# Mutating a minibinder against a Thermococcus DUF2283 protein

The target is a DUF2283 domain-containing protein from Thermococcus, or possibly one domain of it.

Target sequence: MENNVKIIDYDPLGDSLFVRIPEGEYESSVQLDDIILDMGRINSKPGVIGLEILDASKKFKISPYLLSRGVQELHAEIKIGKKEIVVSVFIRVLQRGKRKEDRMEFLASNQGLPPLNAMI

Starting binder: MDPEIERKFRKLLRQAVREFERTGDYKATYAKYAEKVGKLAYKLPTYEEFRRIAFEFRNKMVEAKERR

The two are predicted to dock like this:
């Protein structure tokens, strides 16, 4: 089993889109507006082991039906700098043979997390 | 599901809804209890059990917000 496999899941009732690294060991969560980062360790190294995007259908303007069935790609680049945290999310869905892509950027102040660059 | 983790989750969920209803501060309440729920959910041995707790927490908080 590949240790870098990730789980992408969508809850249409709560309108949340979730990504998890199954091998990750949880330490804490940080909420950045409508994004929650689950911080932890992957193979004993600091990393982001989970990502939750709240109100996802509204954020991306993609229906809950397509989010439930049509997500082809979802990943995020997380840059935790000394002063700021930047999360850049990419999503691709397939709707009736056409690709729909979107990117979102979330900014927050860093309230004490050590600097880290991660992908999820 | 481990019955002890389920009991702790149910207690946290009641506390989160009550705190939101008392304070009206959705984002702060959600952030506080999302971390507490996450600590329980990440202890569960399967993703299906994790998913059940994590999504139920989200759904109940949204339900409480919509009632206001």
């Amino acid at each position: 089993m590949e240790n870098n496999v990730k789980i992408i899941d969508y809850d249409p009732l709560g309108d949340s889109l979730f990504v998890r690294i199954p091998e990750g060991e949880y330490e804490s969560s940080v909420q950045l507006d409508d994004i929650i980062l689950d911080m932890g360790r992957i193979n004993s190294k600091p990393g982001v082991i989970g990502l939750e995007i709240l109100d996802a259908s509204k954020k991306f303007k993609i229906s809950p039906y397509l989010l439930s069935r049509g997500v082809q790609e979802l990943h995020a680049e997380i840059k935790i700098g000394k002063k700021e945290i930047v999360v850049s999310v990419f999503i691709r869905v397939l709707q009736r043979g056409k690709r729909k892509e979107d990117r979102m950027e979330f900014l927050a102040s860093n309230q004490g997390l050590p600097p880290l660059n991660a992908m999820i | 599901m481990d019955p002890e983790i389920e009991r702790k989750f149910r207690k946290l969920l009641r506390q989160a809804v009550r705190e939101f209803e008392r304070t009206g501060d959705y984002k702060a309440t959600y952030a506080k209890y999302a971390e507490k729920v996450g600590k329980l959910a990440y202890k569960l041995p399967t993703y299906e059990e994790f998913r059940r707790i994590a999504f139920e927490f989200r759904n109940k908080m949204v339900e409480a917000k919509e009632r206001r």

Every structure and binding outcome described here is a computational prediction, not a measurement.

Step 1. For this binder, G38R+R51K is predicted to help binding greatly. On helix 2, G38 only grazes target Y26, whereas R38 lies against it and forms salt bridges with target D38 and E52. On helix 3, K51 keeps the salt bridge to target D9. Binder E35 also gains a hydrogen bond to the backbone of target S29. The new charge pairing plausibly contributes, though the mutations are not tested separately. Both enter the baseline, the best design so far.

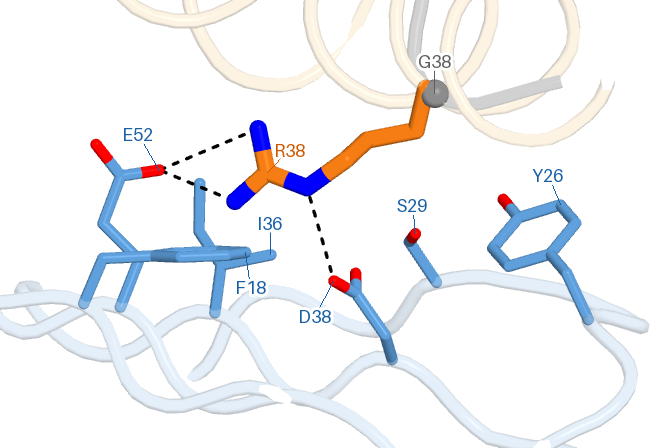
G38R, with the old side chain gray, the new one orange, and target residues including Y26, D38 and E52 blue. The close-ups each come from a single predicted structure, whose polar contacts are dashed; the description keeps to bonds found in a majority of the models.

Step 2. Upon Y42K, the modelled complex forms far less readily. Y42, on helix 2, nestles among target R20, Y26, D38 and I49 and hydrogen-bonds to that aspartate. With lysine, the binder cannot be placed reliably, suggesting that a flexible, charged chain is a poor substitute for the ring. The baseline stands.

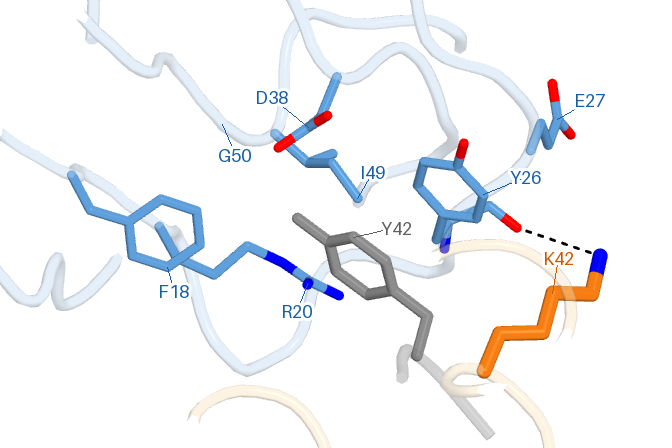
Y42K beside target R20, Y26, D38 and I49.

Step 3. The A31E+K39L variant's affinity is estimated to be far lower than the baseline's. In the baseline, these helix 2 residues rest on target Q31 and Y26, respectively. The variant yields no dependable binding arrangement, so contacts cannot explain the loss. Neither mutation is kept.

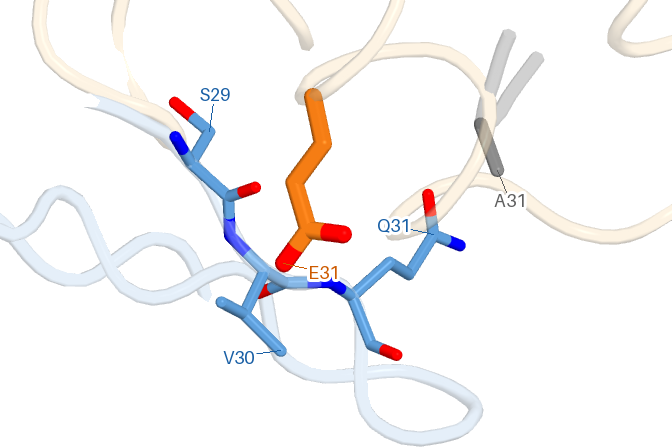
A31E overlaid on the baseline pose, near target S29, V30 and Q31.

Step 4. The binder bearing F50V+F55H is predicted to underperform the baseline by a wide margin. On helix 3, V50 still touches target R20 but loses target F18. H55 trades packing against target D9 for a hydrogen bond, while binder E35 and N59 each lose a hydrogen bond. Lost aromatic packing is a possible cause, but neither mutation is isolated. The pair is dropped.

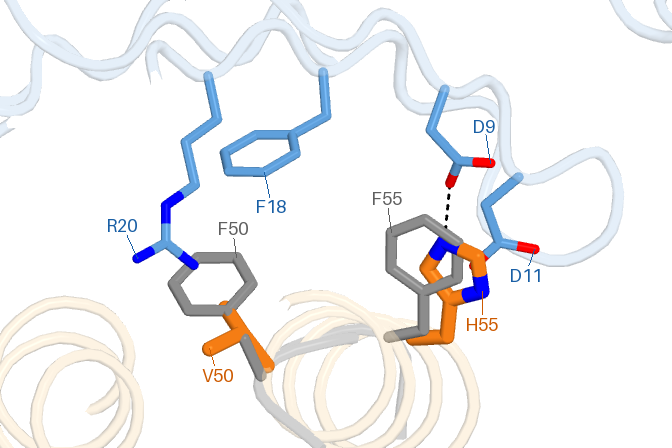
F50V+F55H with target D9, D11, F18 and R20.

Step 5. Y42K+V62L is expected to hinder binding severely. K42 replaces the tyrosine's broad packing with only a hydrogen bond to the backbone of target Y26. On helix 3, L62 settles against target G14, which valine scarcely reaches. That does not rescue Y42K, already costly alone, and the baseline is unchanged.

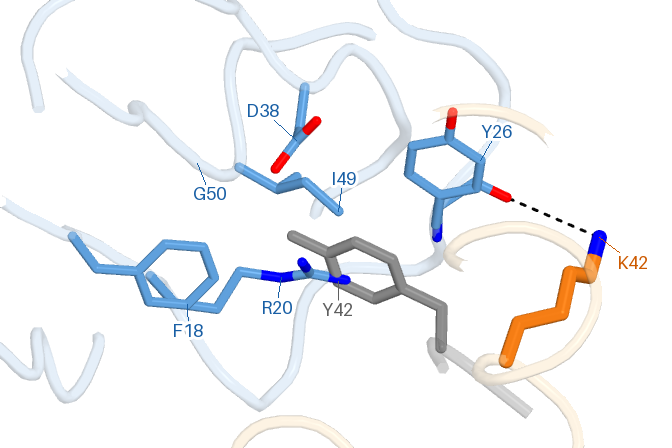
Y42K among target F18, R20, Y26 and D38.

Step 6. With Y30F+F50R, the complex is predicted to form much less readily. F30, on helix 2, keeps target L54 but loses target I36. R50 leaves target F18 and R20 to hydrogen-bond with the backbone of target P22. Binder R38 now sits near the like-charged target R20, and binder E35 loses its hold on target S29, suggesting a shifted interface. Both mutations are discarded.

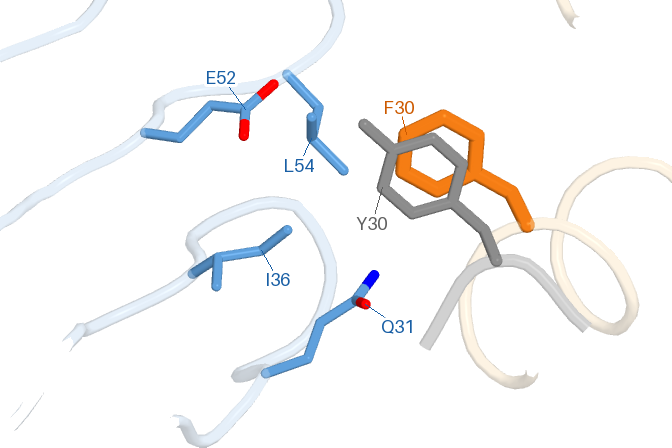
Y30F with target Q31, I36, E52 and L54.

Step 7. The N59R variant's affinity is estimated to be higher than the baseline's. N59, on helix 3, hydrogen-bonds to target D11 and the backbone of target G14. R59 instead makes a salt bridge with that aspartate and lies against target L13. A charged tip on a long stem seems to suit this acidic and hydrophobic pair, outweighing packing lost elsewhere at target I36 and S16. N59R joins the baseline.

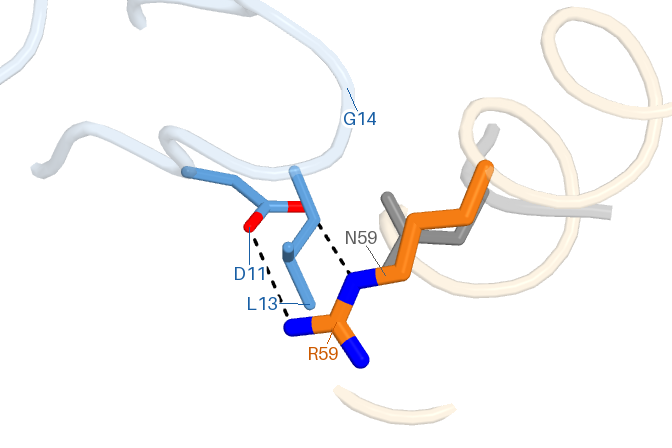
N59R beside target D11, L13 and G14.

Step 8. The binder bearing Y42A falls far below the baseline in the predictions. Alanine retains contact with target Y26 but loses target R20, D38 and I49. Gains elsewhere, including a salt bridge from binder K27 to target D34, apparently cannot replace the ring and its hydrogen bond. Y42 stays.

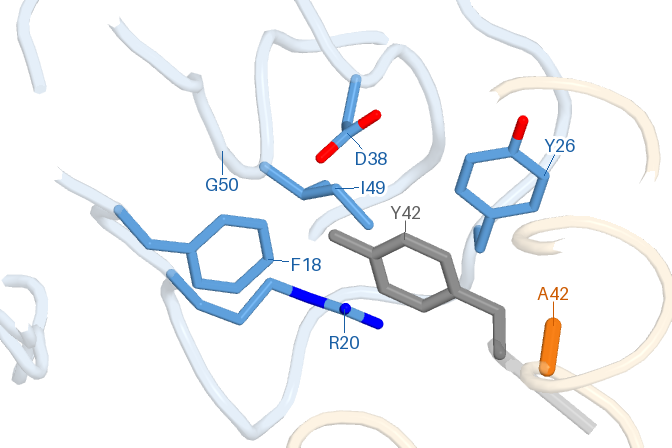
Y42A with target R20, Y26, D38 and I49.

Step 9. For this binder, Y42Q+R59N is predicted to hinder binding greatly. Q42, like alanine, touches only target Y26. N59 recovers its hydrogen bonds but gives up the salt bridge to target D11 and contact with target L13. Earlier steps suggest that both mutations carry a cost, and neither is retained.

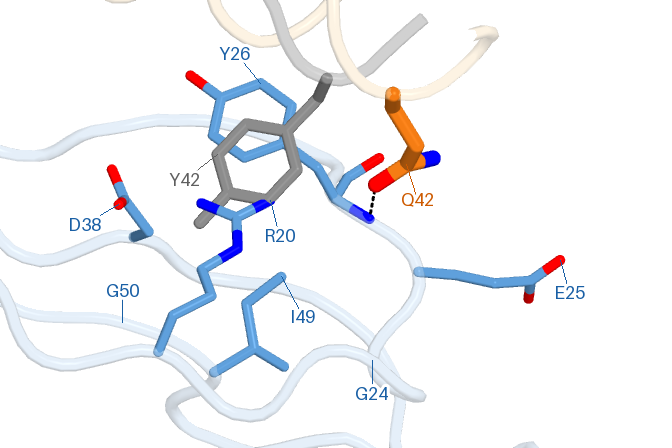
Y42Q near target R20, Y26, D38 and I49.

Step 10. Upon K39L+R58Y, the computed complex forms far less readily. Binder K39 ordinarily leans on target Y26. R58, on helix 3, hydrogen-bonds to the backbone of target G14, touches target L54 and pairs with target D55. Tyrosine cannot supply that salt bridge, but the variant's placement is too uncertain to assign a cause. The baseline holds.

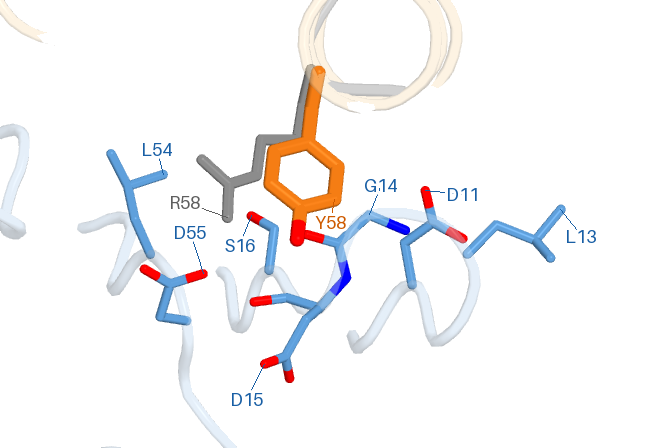
R58Y overlaid on the baseline pose, near target G14, L54 and D55.

Step 11. The estimated affinity of A54R+F55H exceeds the baseline's. A54, on helix 3, has no lasting target contact. R54 bridges target D9 and E52, hydrogen-bonds to target S16 and lies against target F18. H55 hydrogen-bonds to target D9 and still touches target D11. Meanwhile, binder K51 loses its salt bridge and binder Y47 leaves target F18. A polar network plausibly suits these acidic strands, though neither mutation can be credited alone. Both are carried forward.

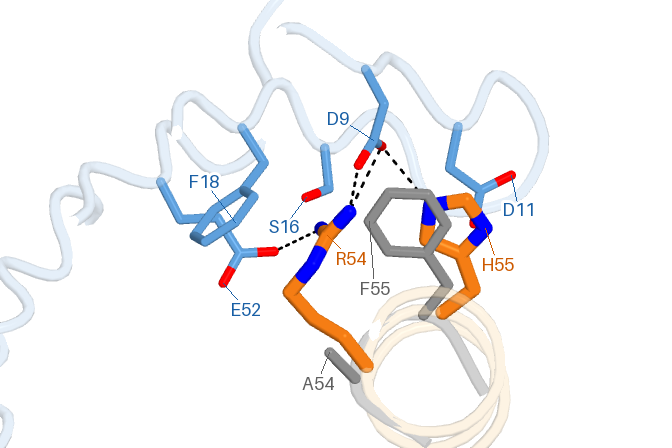
A54R+F55H with target D9, D11, S16, F18 and E52.

Step 12. The binder bearing Y30F is predicted to underperform the baseline. Both rings rest on target L54, and phenylalanine adds contact with target Q31. The tyrosine hydroxyl has no steady hydrogen bond to the target in the baseline, so the contacts leave this loss unexplained. Y30 stays.

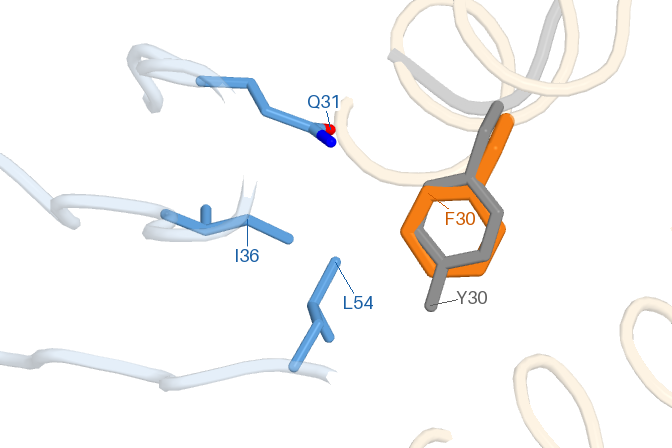
Y30F beside target Q31, I36 and L54.

Step 13. Y26F+R54Y is expected to hinder binding sharply. The binder's own Y26, on helix 2, makes no consistent target contact, whereas R54 pairs with target D9 and E52. Losing that charge may be responsible, but the mutations come together and give no trustworthy model of the complex. Both are set aside.

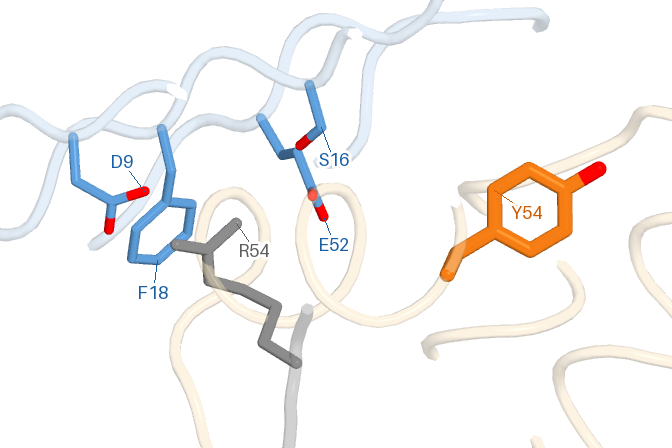
R54Y overlaid on the baseline pose, with target D9, S16, F18 and E52.

Step 14. Upon R38Y+R59E, the modelled complex forms less readily. Y38 touches target I36 and hydrogen-bonds to target E52, but the arginine's salt bridges are gone. E59 keeps contact with target L13 while placing a negative charge beside target D11. Each mutation plausibly worsens the charge match, and the baseline keeps both arginines.

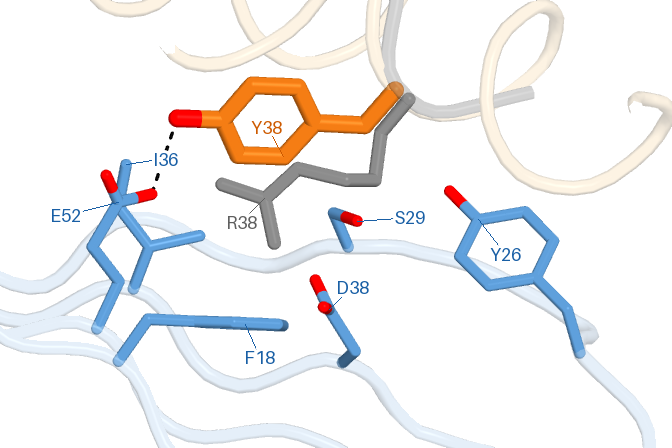
R38Y with target Y26, I36, D38 and E52.

Step 15. The K51R+H55K variant's affinity is estimated to be far below the baseline's. R51 gains a salt bridge to target D9 and contact with target F18, while K55 lacks histidine's hydrogen bond to that aspartate. Helix 2 loses packing against target Q31, S29 and Y26, so the longer side chains may shift the binder. Extra positive charge is evidently not sufficient, and the pair is dropped.

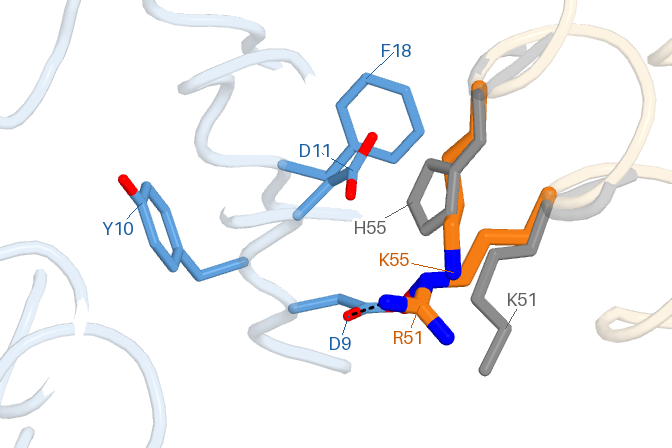
K51R+H55K near target D9, D11 and F18.

Step 16. The binder bearing Y47F+R54Y trails the baseline badly in the predictions. Y47, on helix 3, contacts target I7, D9 and R20 and hydrogen-bonds to the aspartate. The mutations remove both its hydroxyl and the charge of R54, another partner of target D9. No reliable pose emerges to confirm this as the cause, and the baseline remains.

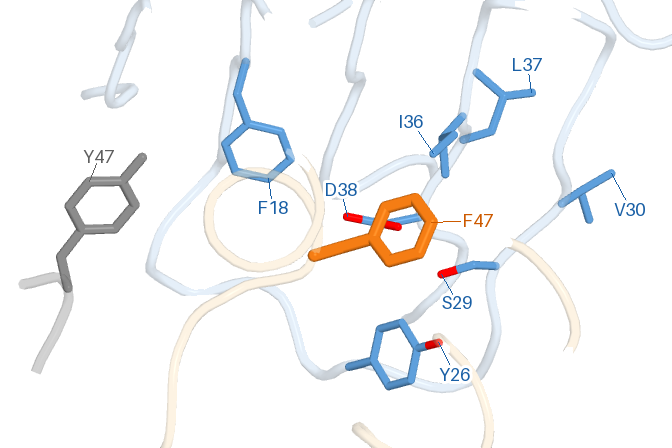
Y47F overlaid on the baseline pose, with target F18, Y26, I36 and D38 drawn.

Step 17. For this binder, R54F+V62F is predicted to hinder binding greatly. F54 still lies against target F18 and E52 but makes neither the salt bridges nor the hydrogen bond to target S16. Binder position 62 remains marginal, brushing target L13 instead of G14. Packing alone seems insufficient at position 54, although that mutation is not isolated. Neither is kept.

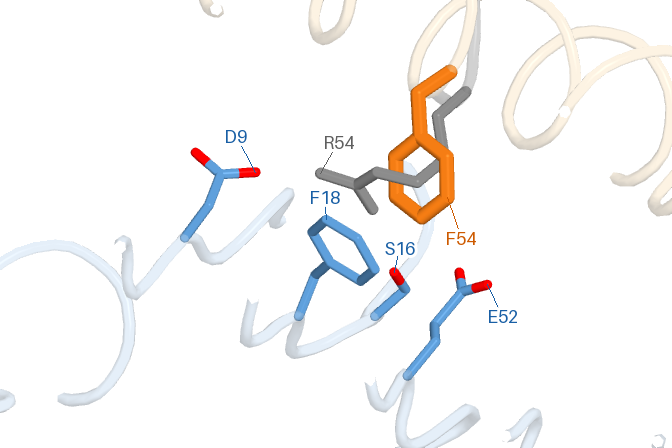
R54F with target D9, S16, F18 and E52.

Step 18. With K27E+H55P, the complex is expected to form far less readily. On helix 2, K27 forms a salt bridge with target D33, whereas E27 finds no steady partner. P55 loses the hydrogen bond to target D9 and may distort helix 3, consistent with binder R54 losing its own bridge to that residue. The baseline is unchanged.

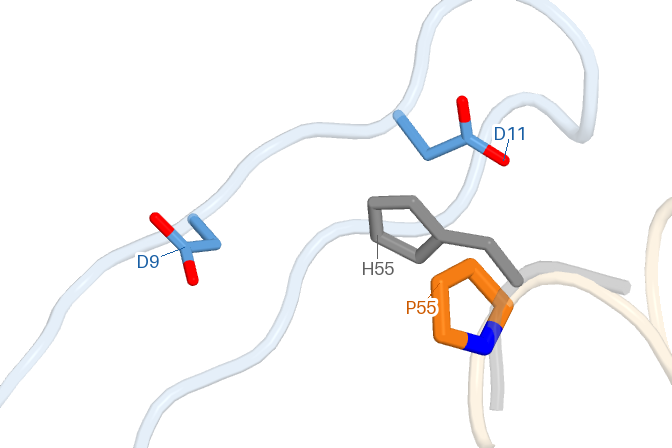
H55P beside target D9 and D11.

The best design overall comes from step 11 and carries G38R+R51K+A54R+F55H+N59R. It is predicted to bind far better than the starting binder, with a confidently modelled interface.

Final binder: MDPEIERKFRKLLRQAVREFERTGDYKATYAKYAEKVRKLAYKLPTYEEFKRIRHEFRRKMVEAKERR

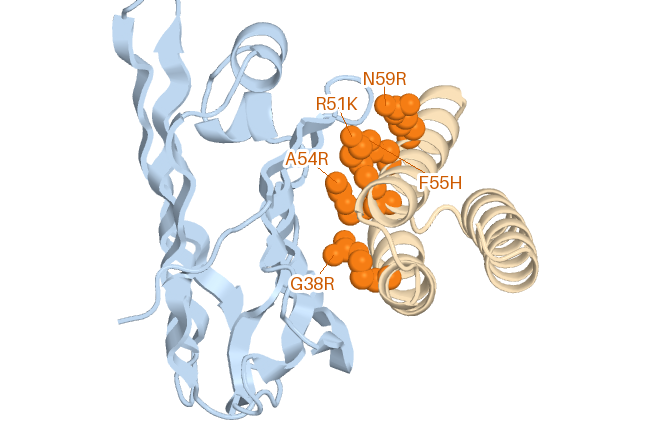
The final complex, with the target pale blue, the binder pale orange and side chains that differ from the start as orange spheres.

The predictions favor a binder whose helices 2 and 3 meet the target's acidic residues with well-placed positive charges. Binder R38 pairs with target D38 and E52, binder R54 with target D9 and E52, and binder R59 with target D11, though only the last is shown to help on its own. Binder K27 and R58 extend the pattern to target D33 and D55. Binder H55, hydrogen-bonded to target D9, works in combination with R54.

They also favor aromatic support on the binder. The clearest preference is for tyrosine at position 42, where it both packs and hydrogen-bonds, and tyrosine beats phenylalanine at position 30. Y47 and F50 appear worth keeping, on the weaker evidence of paired mutations.

The predictions disfavor small or flexible replacements for binder Y42. Judging from pairs, they also argue against aromatic residues in place of the binder's arginines at 38, 54 and 58, acidic residues at 27 or 59, and lysine or proline at 55.